Client: The target is a flavin reductase family protein from Streptomycetaceae.

Target sequence: MNHDLRTVMRHFATGVCVVSTYTDGAEGRRHDAITVNSLTSVSLDPAIITLCFRHDSRFLADLRTAGVWGVSILDRESEGHARAFAKDPESRQASMASAAHSFGDATGVLLLEAAGWMEVAYRDELVIGDHVMVIGEVVRLGAADSTAPLIFLQGGFHTLELTRS

Starting minibinder: GIRPEVQTRTLRFPDGQRIVLIVRSFHDDDNDDTFVIMTVIHFRPDGVSVRVIPQQFRSNDDDSELSS

A model of the two together, with the target as the first chain:
């Protein structure tokens, strides 16, 4: 019996984040946000991260045009946001209107209430199979002092209780 | 079989630091799967460091970026 990569990766727990960007048009700025779990830290100084998107993602096309994006690392109280921003574009737009958020001072990107957040500038990308790995430089960041994370594992969301170190 | 592809990106910074990402991707023709090994070479004033980050592709589509 052959396992595919998806079934194997179900055993690898990840955090969950919401990635945001915007487009500017004649009627003003339109924000979009999607739930992802592919965040990777590449370098701390300079601060470099990567994210992966399908090559035909409309969100990716908007991100390329904006040249900036936001990352909101979700806590256990935000499972609802994780589910809402994993839906189709129209559903995500409706959820965005009702979600508590702020805008990043450096980039203007939408940021959700989160355990941590980043404002990121586009640096480069590369195509890997059916995905694109986007490389970004973090220009501003912040975090809550102590927050239990939202975890994605076995195709579902889970929580952890943090312990003092 | 598995056929590796190698791509390189160089990030240059005003202070002279460089980060070279060497991305080796492996496509499994039999299963149409792809996985990635990223080597990060960081050139700093005080030396050079190398880090290897295994990456797997998670399904990121327009309506869902969560993969299992």
């Amino acid at each position: 019996m052959n396992h595919d990569l998806r079934t194997v990766m179900r055993h690898f727990a990840t955090g969950v984040c919401v990635v945001s960007t915007y487009t500017d048009g004649a009627e003003g700025r339109r924000h979009d946000a999607i739930t992802v779990n592919s965040l990777t830290s590449v370098s701390l100084d300079p601060a470099i991260i990567t994210l992966c998107f399908r090559h035909d993602s409309r969100f990716l096309a908007d991100l390329r045009t904006a040249g900036v994006w936001g990352v909101s690392i979700l806590d256990r109280e935000s499972e609802g946001h994780a589910r809402a921003f994993a839906k189709d574009p129209e559903s995500r737009q409706a959820s965005m209107a009702s979600a508590a958020h702020s805008f990043g001072d450096a980039t203007g990107v939408l940021l959700l209430e989160a355990a941590g957040w980043m404002e990121v500038a586009y640096r480069d990308e590369l195509v890997i199979g059916d995905h694109v790995m986007v490389i970004g430089e973090v220009v501003r960041l912040g975090a809550a002092d102590s927050t239990a994370p939202l975890i994605f594992l076995q195709g579902g969301f889970h929580t952890l209780e943090l312990t003092r170190s | 079989g598995i056929r590796p592809e190698v791509q390189t990106r160089t990030l240059r910074f005003p202070d002279g630091q460089r980060i070279v990402l060497i991305v080796r991707s492996f496509h499994d023709d039999d299963n149409d799967d792809t996985f990635v090994i990223m080597t990060v070479i960081h050139f700093r004033p005080d030396g050079v460091s190398v880090r290897v980050i295994p990456q797997q592709f998670r399904s990121n589509d327009d309506d869902s970026e969560l993969s299992s």

Consultant: The structures and effects discussed here are a model's predictions, unverified by measurement.

Client: Hypothetically, would the binder replacements F57L and R58M make binding worse or better?

Consultant: Neither, by prediction, so the starting design remains the incumbent. L57 keeps target C52 and I128 but loses H131. M58 retains a backbone hydrogen bond to that histidine and adds target L5 and M9, perhaps compensating.

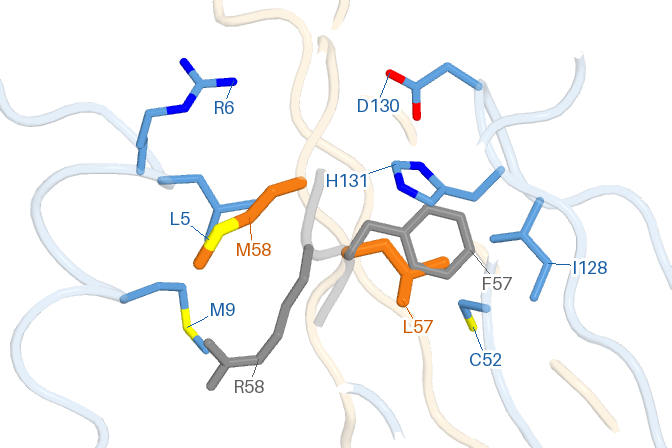
F57L and R58M (old side chains gray, new orange), with target L5, M9, C52, I128 and H131 in blue. Only one of the repeated predictions is pictured each time, with dashes for its possible hydrogen bonds; the description keeps to bonds found in a majority of the models.

Client: Claim: the R9I, H42R mutant and the incumbent bind about equally. True or false?

Consultant: False; it is predicted to bind worse, and cannot be placed reliably. Binder H42 only grazes the target, whereas R9 forms a salt bridge with target D124 and a hydrogen bond to E125's backbone. Isoleucine's side chain can do neither, making R9I the likelier cause.

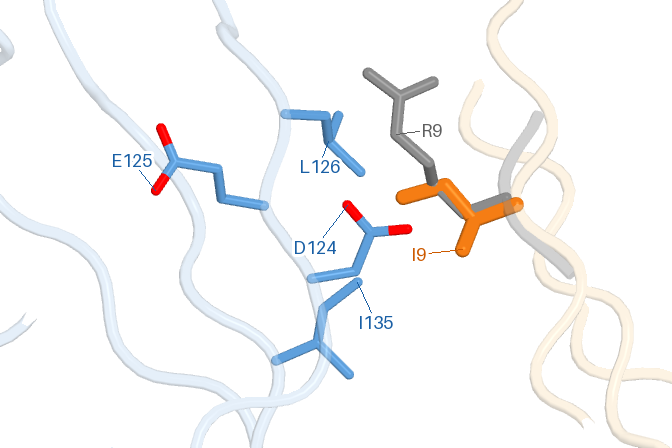
R9I beside target D124, E125, L126 and I135.

Client: Is R9E with R12Y tolerated without loss of affinity?

Consultant: No, predicted affinity falls, again with an uncertain pose. Binder R12 bonds to target R123 through its backbone, which tyrosine could also do. More plausibly, E9 puts a repelling negative charge near target D124.

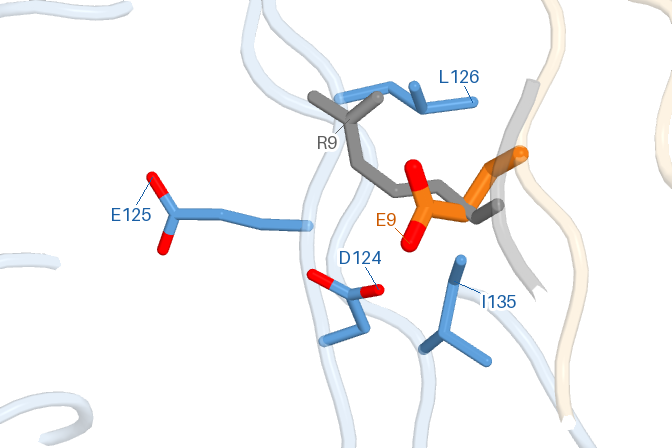
R9E beside target D124, E125, L126 and I135.

Client: Report the expected outcome of Q17R with Q55R.

Consultant: Likely comparable to the incumbent, which stays. R17 gains a salt bridge with target D45, and R55 preserves the hydrogen bond to target T40. The new charge pair may barely repay the cost of shedding water.

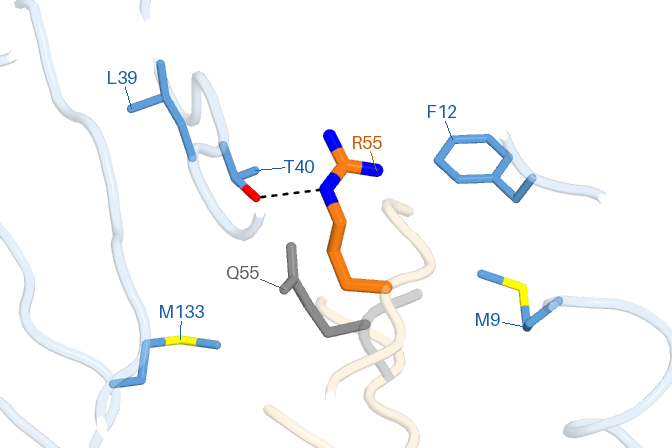
Q55R near target L39, T40 and M133.

Client: Is binding better after R12K and S59P, or not?

Consultant: Not better; it is modelled as about unchanged, so neither is kept. K12 retains the backbone bond to target R123, and P59 gives up only a faint touch on target H131.

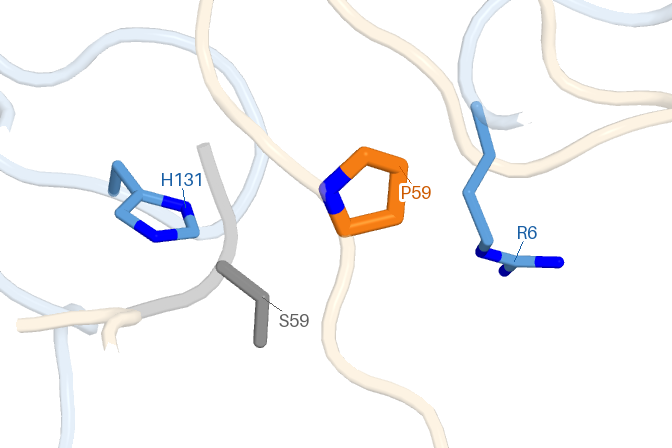
S59P with target R6 and H131.

Client: Would R58V with D63S make binding worse or better?

Consultant: Neither, as computed, and the incumbent stands. S63 loses a salt bridge to target R92, suggesting that bridge is dispensable. V58 trades a backbone bond to target H131 for packing against it and I128, while binder F57 loses that isoleucine.

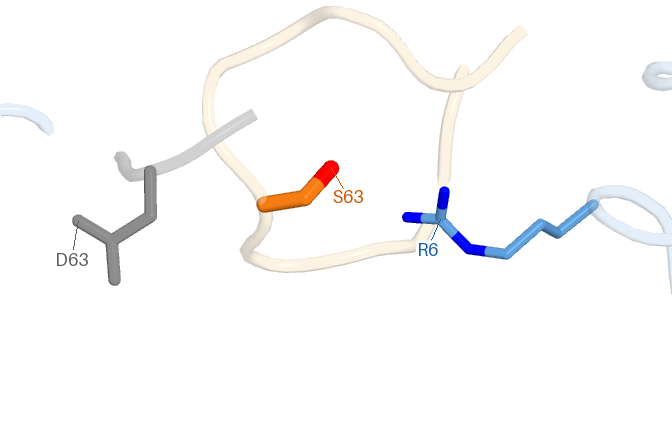
D63S and target R6, with the old binder overlaid on the new pose.

Client: Claim: the D32G, Q56Y mutant binds about as well as the incumbent. True or false?

Consultant: False; it is predicted to bind better and becomes the incumbent. Binder position 56 shifts from target L5 and M9 to R6 and M9, where a broad aromatic ring may cover the helix better. G32 merely brushes target D130, but removing an acid near it could also help.

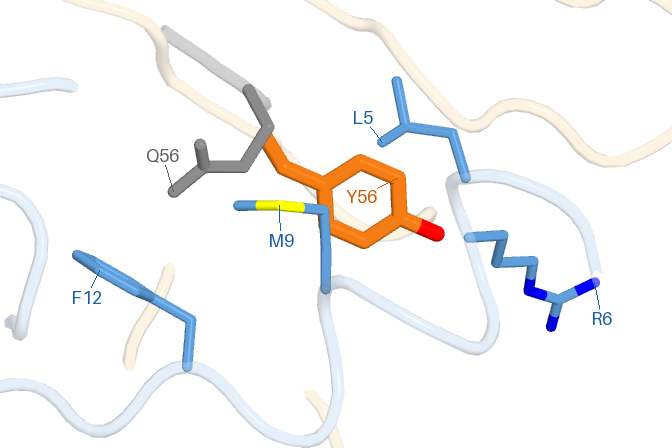
Q56Y near target L5, R6, M9 and F12.

Client: Are E5D and F57P tolerated?

Consultant: No, predicted affinity drops sharply. Binder position 5 has no lasting contact either way. P57 keeps target H131 but loses C52, and proline, lacking a backbone NH, probably disturbs the binder's fourth strand.

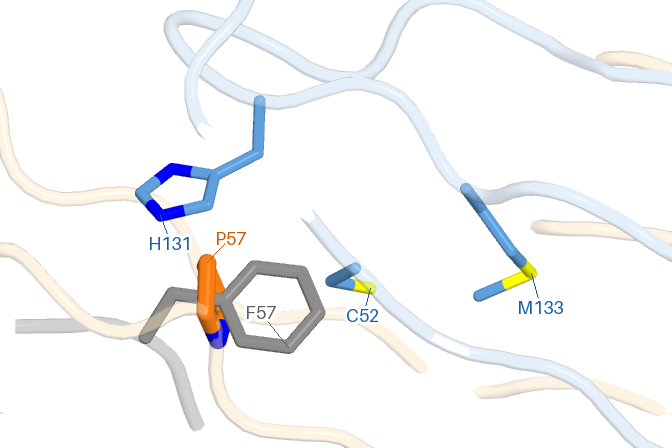
F57P with target C52, H131 and M133.

Client: Report the expected outcome of R12D with Q55M.

Consultant: Likely improved, and both carry forward. M55 exchanges glutamine's hydrogen bond to target T40 for nonpolar contact with M133, which suits a flexible, oily side chain. D12 keeps the backbone bond to target R123 and may complement its charge. Either replacement could be responsible.

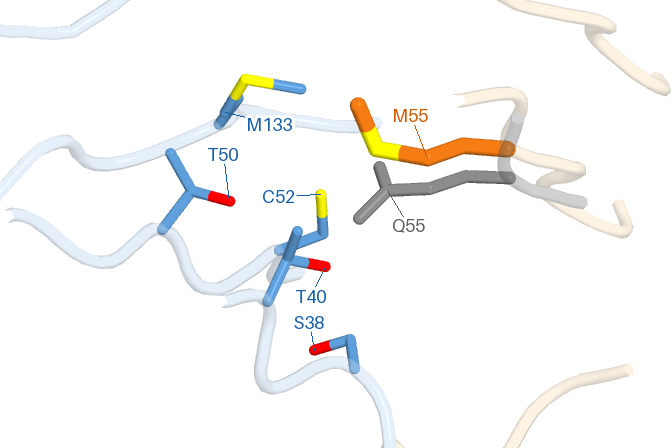
Q55M among target T40, T50, C52 and M133.

Client: Is binding better after Y56Q and E65D, or not?

Consultant: It is predicted to be far worse. Q56 still meets target L5 and M9 but loses R6. Binder E65 lies against target V36 and F53 and bonds to R54's backbone; aspartate, perhaps too short, only skims target N37. Both losses may matter.

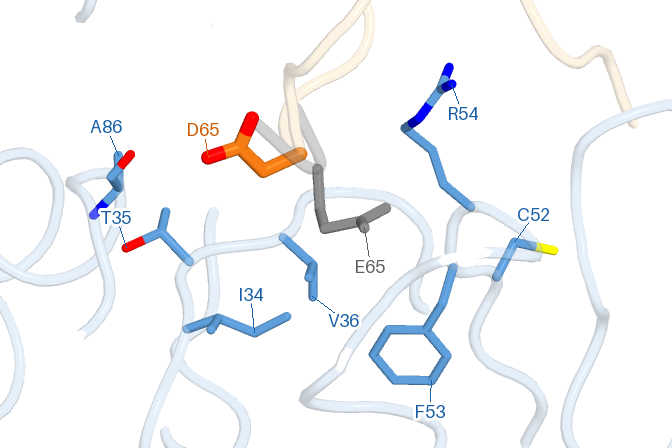
E65D near target V36, F53 and R54.

Client: Hypothetically, would D12W with R58L make binding worse or better?

Consultant: Much worse, in the model. W12 keeps the backbone bond to target R123 but removes the negative charge. Binder R58 rests against target R6, whereas L58 hardly reaches target H131. Since leucine also removes a like charge near target R6 and R10, the contacts don't readily explain so large a drop.

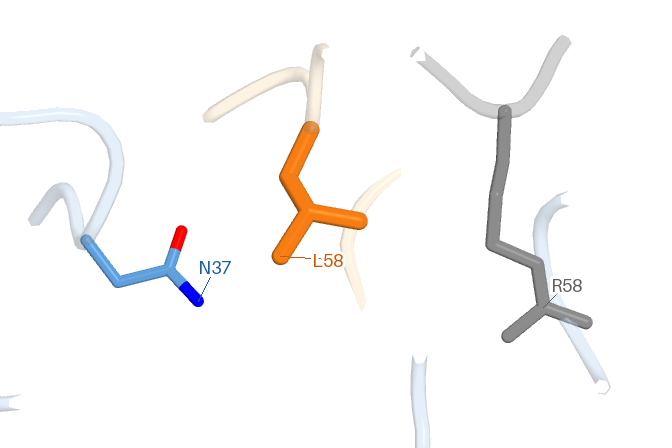
R58L and target N37, with the old binder overlaid on the new pose.

Client: Claim: the H27Q, F57L mutant and the incumbent bind about equally. True or false?

Consultant: False; predicted binding improves, making this the incumbent. Like phenylalanine, L57 meets target C52, I128 and H131, while Q27 loosens contact with target G129. Elsewhere, binder N31 and F35 gain target R6 and L5, respectively. F57L brings no gain alongside R58M in the starting design, so H27Q or the changed surroundings may matter.

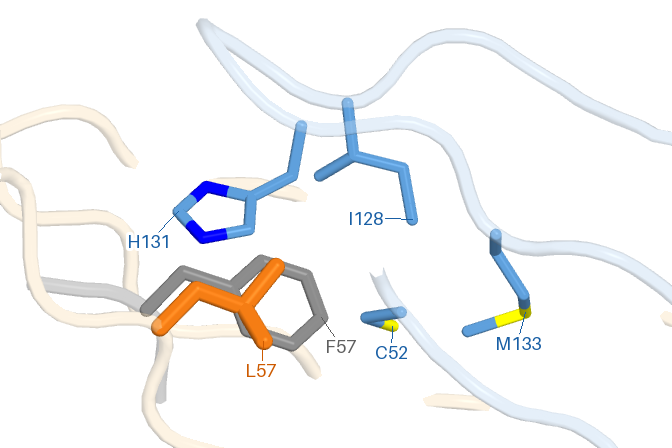
F57L among target C52, I128, H131 and M133.

Client: Is M55S with E65L tolerated without loss of affinity?

Consultant: No, expected affinity falls. The small S55 loses target M133. L65 finds target T35, N37 and F152 and keeps V36, but forfeits F53 and the bond to R54's backbone. The new packing apparently cannot cover these losses.

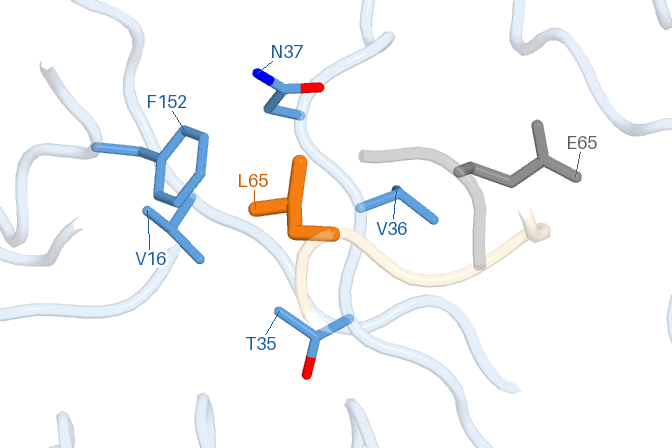
E65L near target T35, V36, N37 and F152, with the old binder overlaid on the new pose.

Client: Report the expected outcome of G32Y with S59H.

Consultant: Likely comparable, so the incumbent stays. Y32, like glycine, scarcely meets target D130. H59 preserves serine's hydrogen bonds to target R6 and D130, and its extra packing against the latter seems to add little.

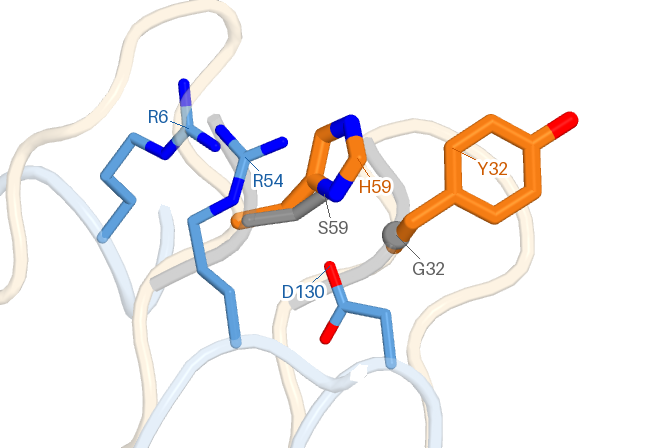
S59H and G32Y with target R6, R54 and D130.

Client: Is binding better after R58L and E65F, or not?

Consultant: No, it is computed to be far worse. L58 retains only a trace of arginine's contact with target R6. F65 spreads toward target F152 and F157 but loses F53 and the R54 backbone bond. Both mutants carrying R58L fare badly, yet neither isolates it, and methionine and valine are tolerated there in the starting design.

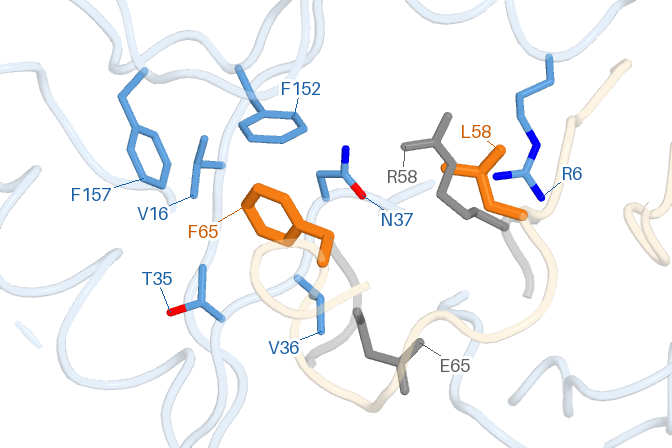
E65F and R58L with target R6, V36, F152 and F157.

Client: Would Y56V with D61Q make binding worse or better?

Consultant: Far worse, by prediction. V56 keeps target L5 and M9 but loses R6, and binder S59 loses its bond to target D130. Binder position 61 only grazes target R54 either way, so the missing ring is the likelier cause.

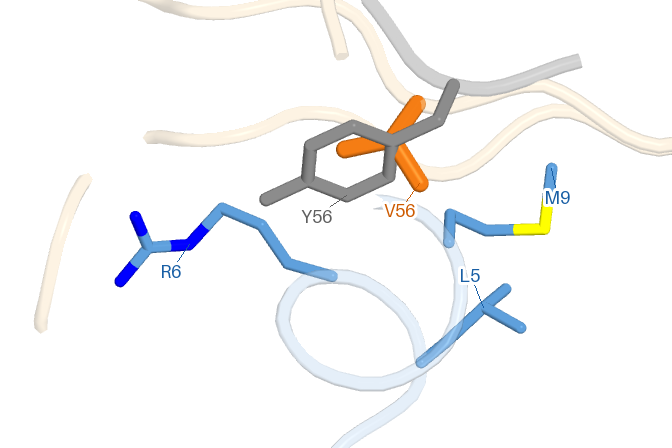
Y56V beside target L5, R6 and M9.

Client: Which design comes out best?

Consultant: The one carrying R12D, H27Q, D32G, Q55M, Q56Y and F57L, predicted to bind far better than the start, with a confidently modelled interface.

Its sequence: GIRPEVQTRTLDFPDGQRIVLIVRSFQDDDNGDTFVIMTVIHFRPDGVSVRVIPMYLRSNDDDSELSS

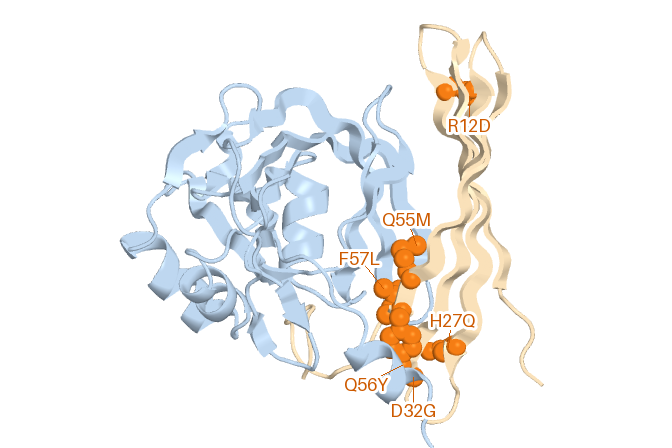
The final complex, target pale blue and binder pale orange, with side chains that differ from the start as orange spheres.

Client: What does this target want from a binder?

Consultant: The predictions favor arginine at binder position 9, pairing with target D124, and nonpolar L11, F13 and V23 over target P46, I48, L126 and I128. On the fourth strand, they favor methionine at 55 against target M133, tyrosine at 56 across target L5, R6 and M9, and leucine or phenylalanine at 57 by target C52 and I128. At 65, they prefer glutamate, which reaches target R54's backbone.

They argue against isoleucine or glutamate at 9, smaller residues at 56, proline at 57, shorter or nonpolar residues at 65, and possibly serine at 55 and leucine at 58. Because the replacements come in pairs, each preference remains an inference.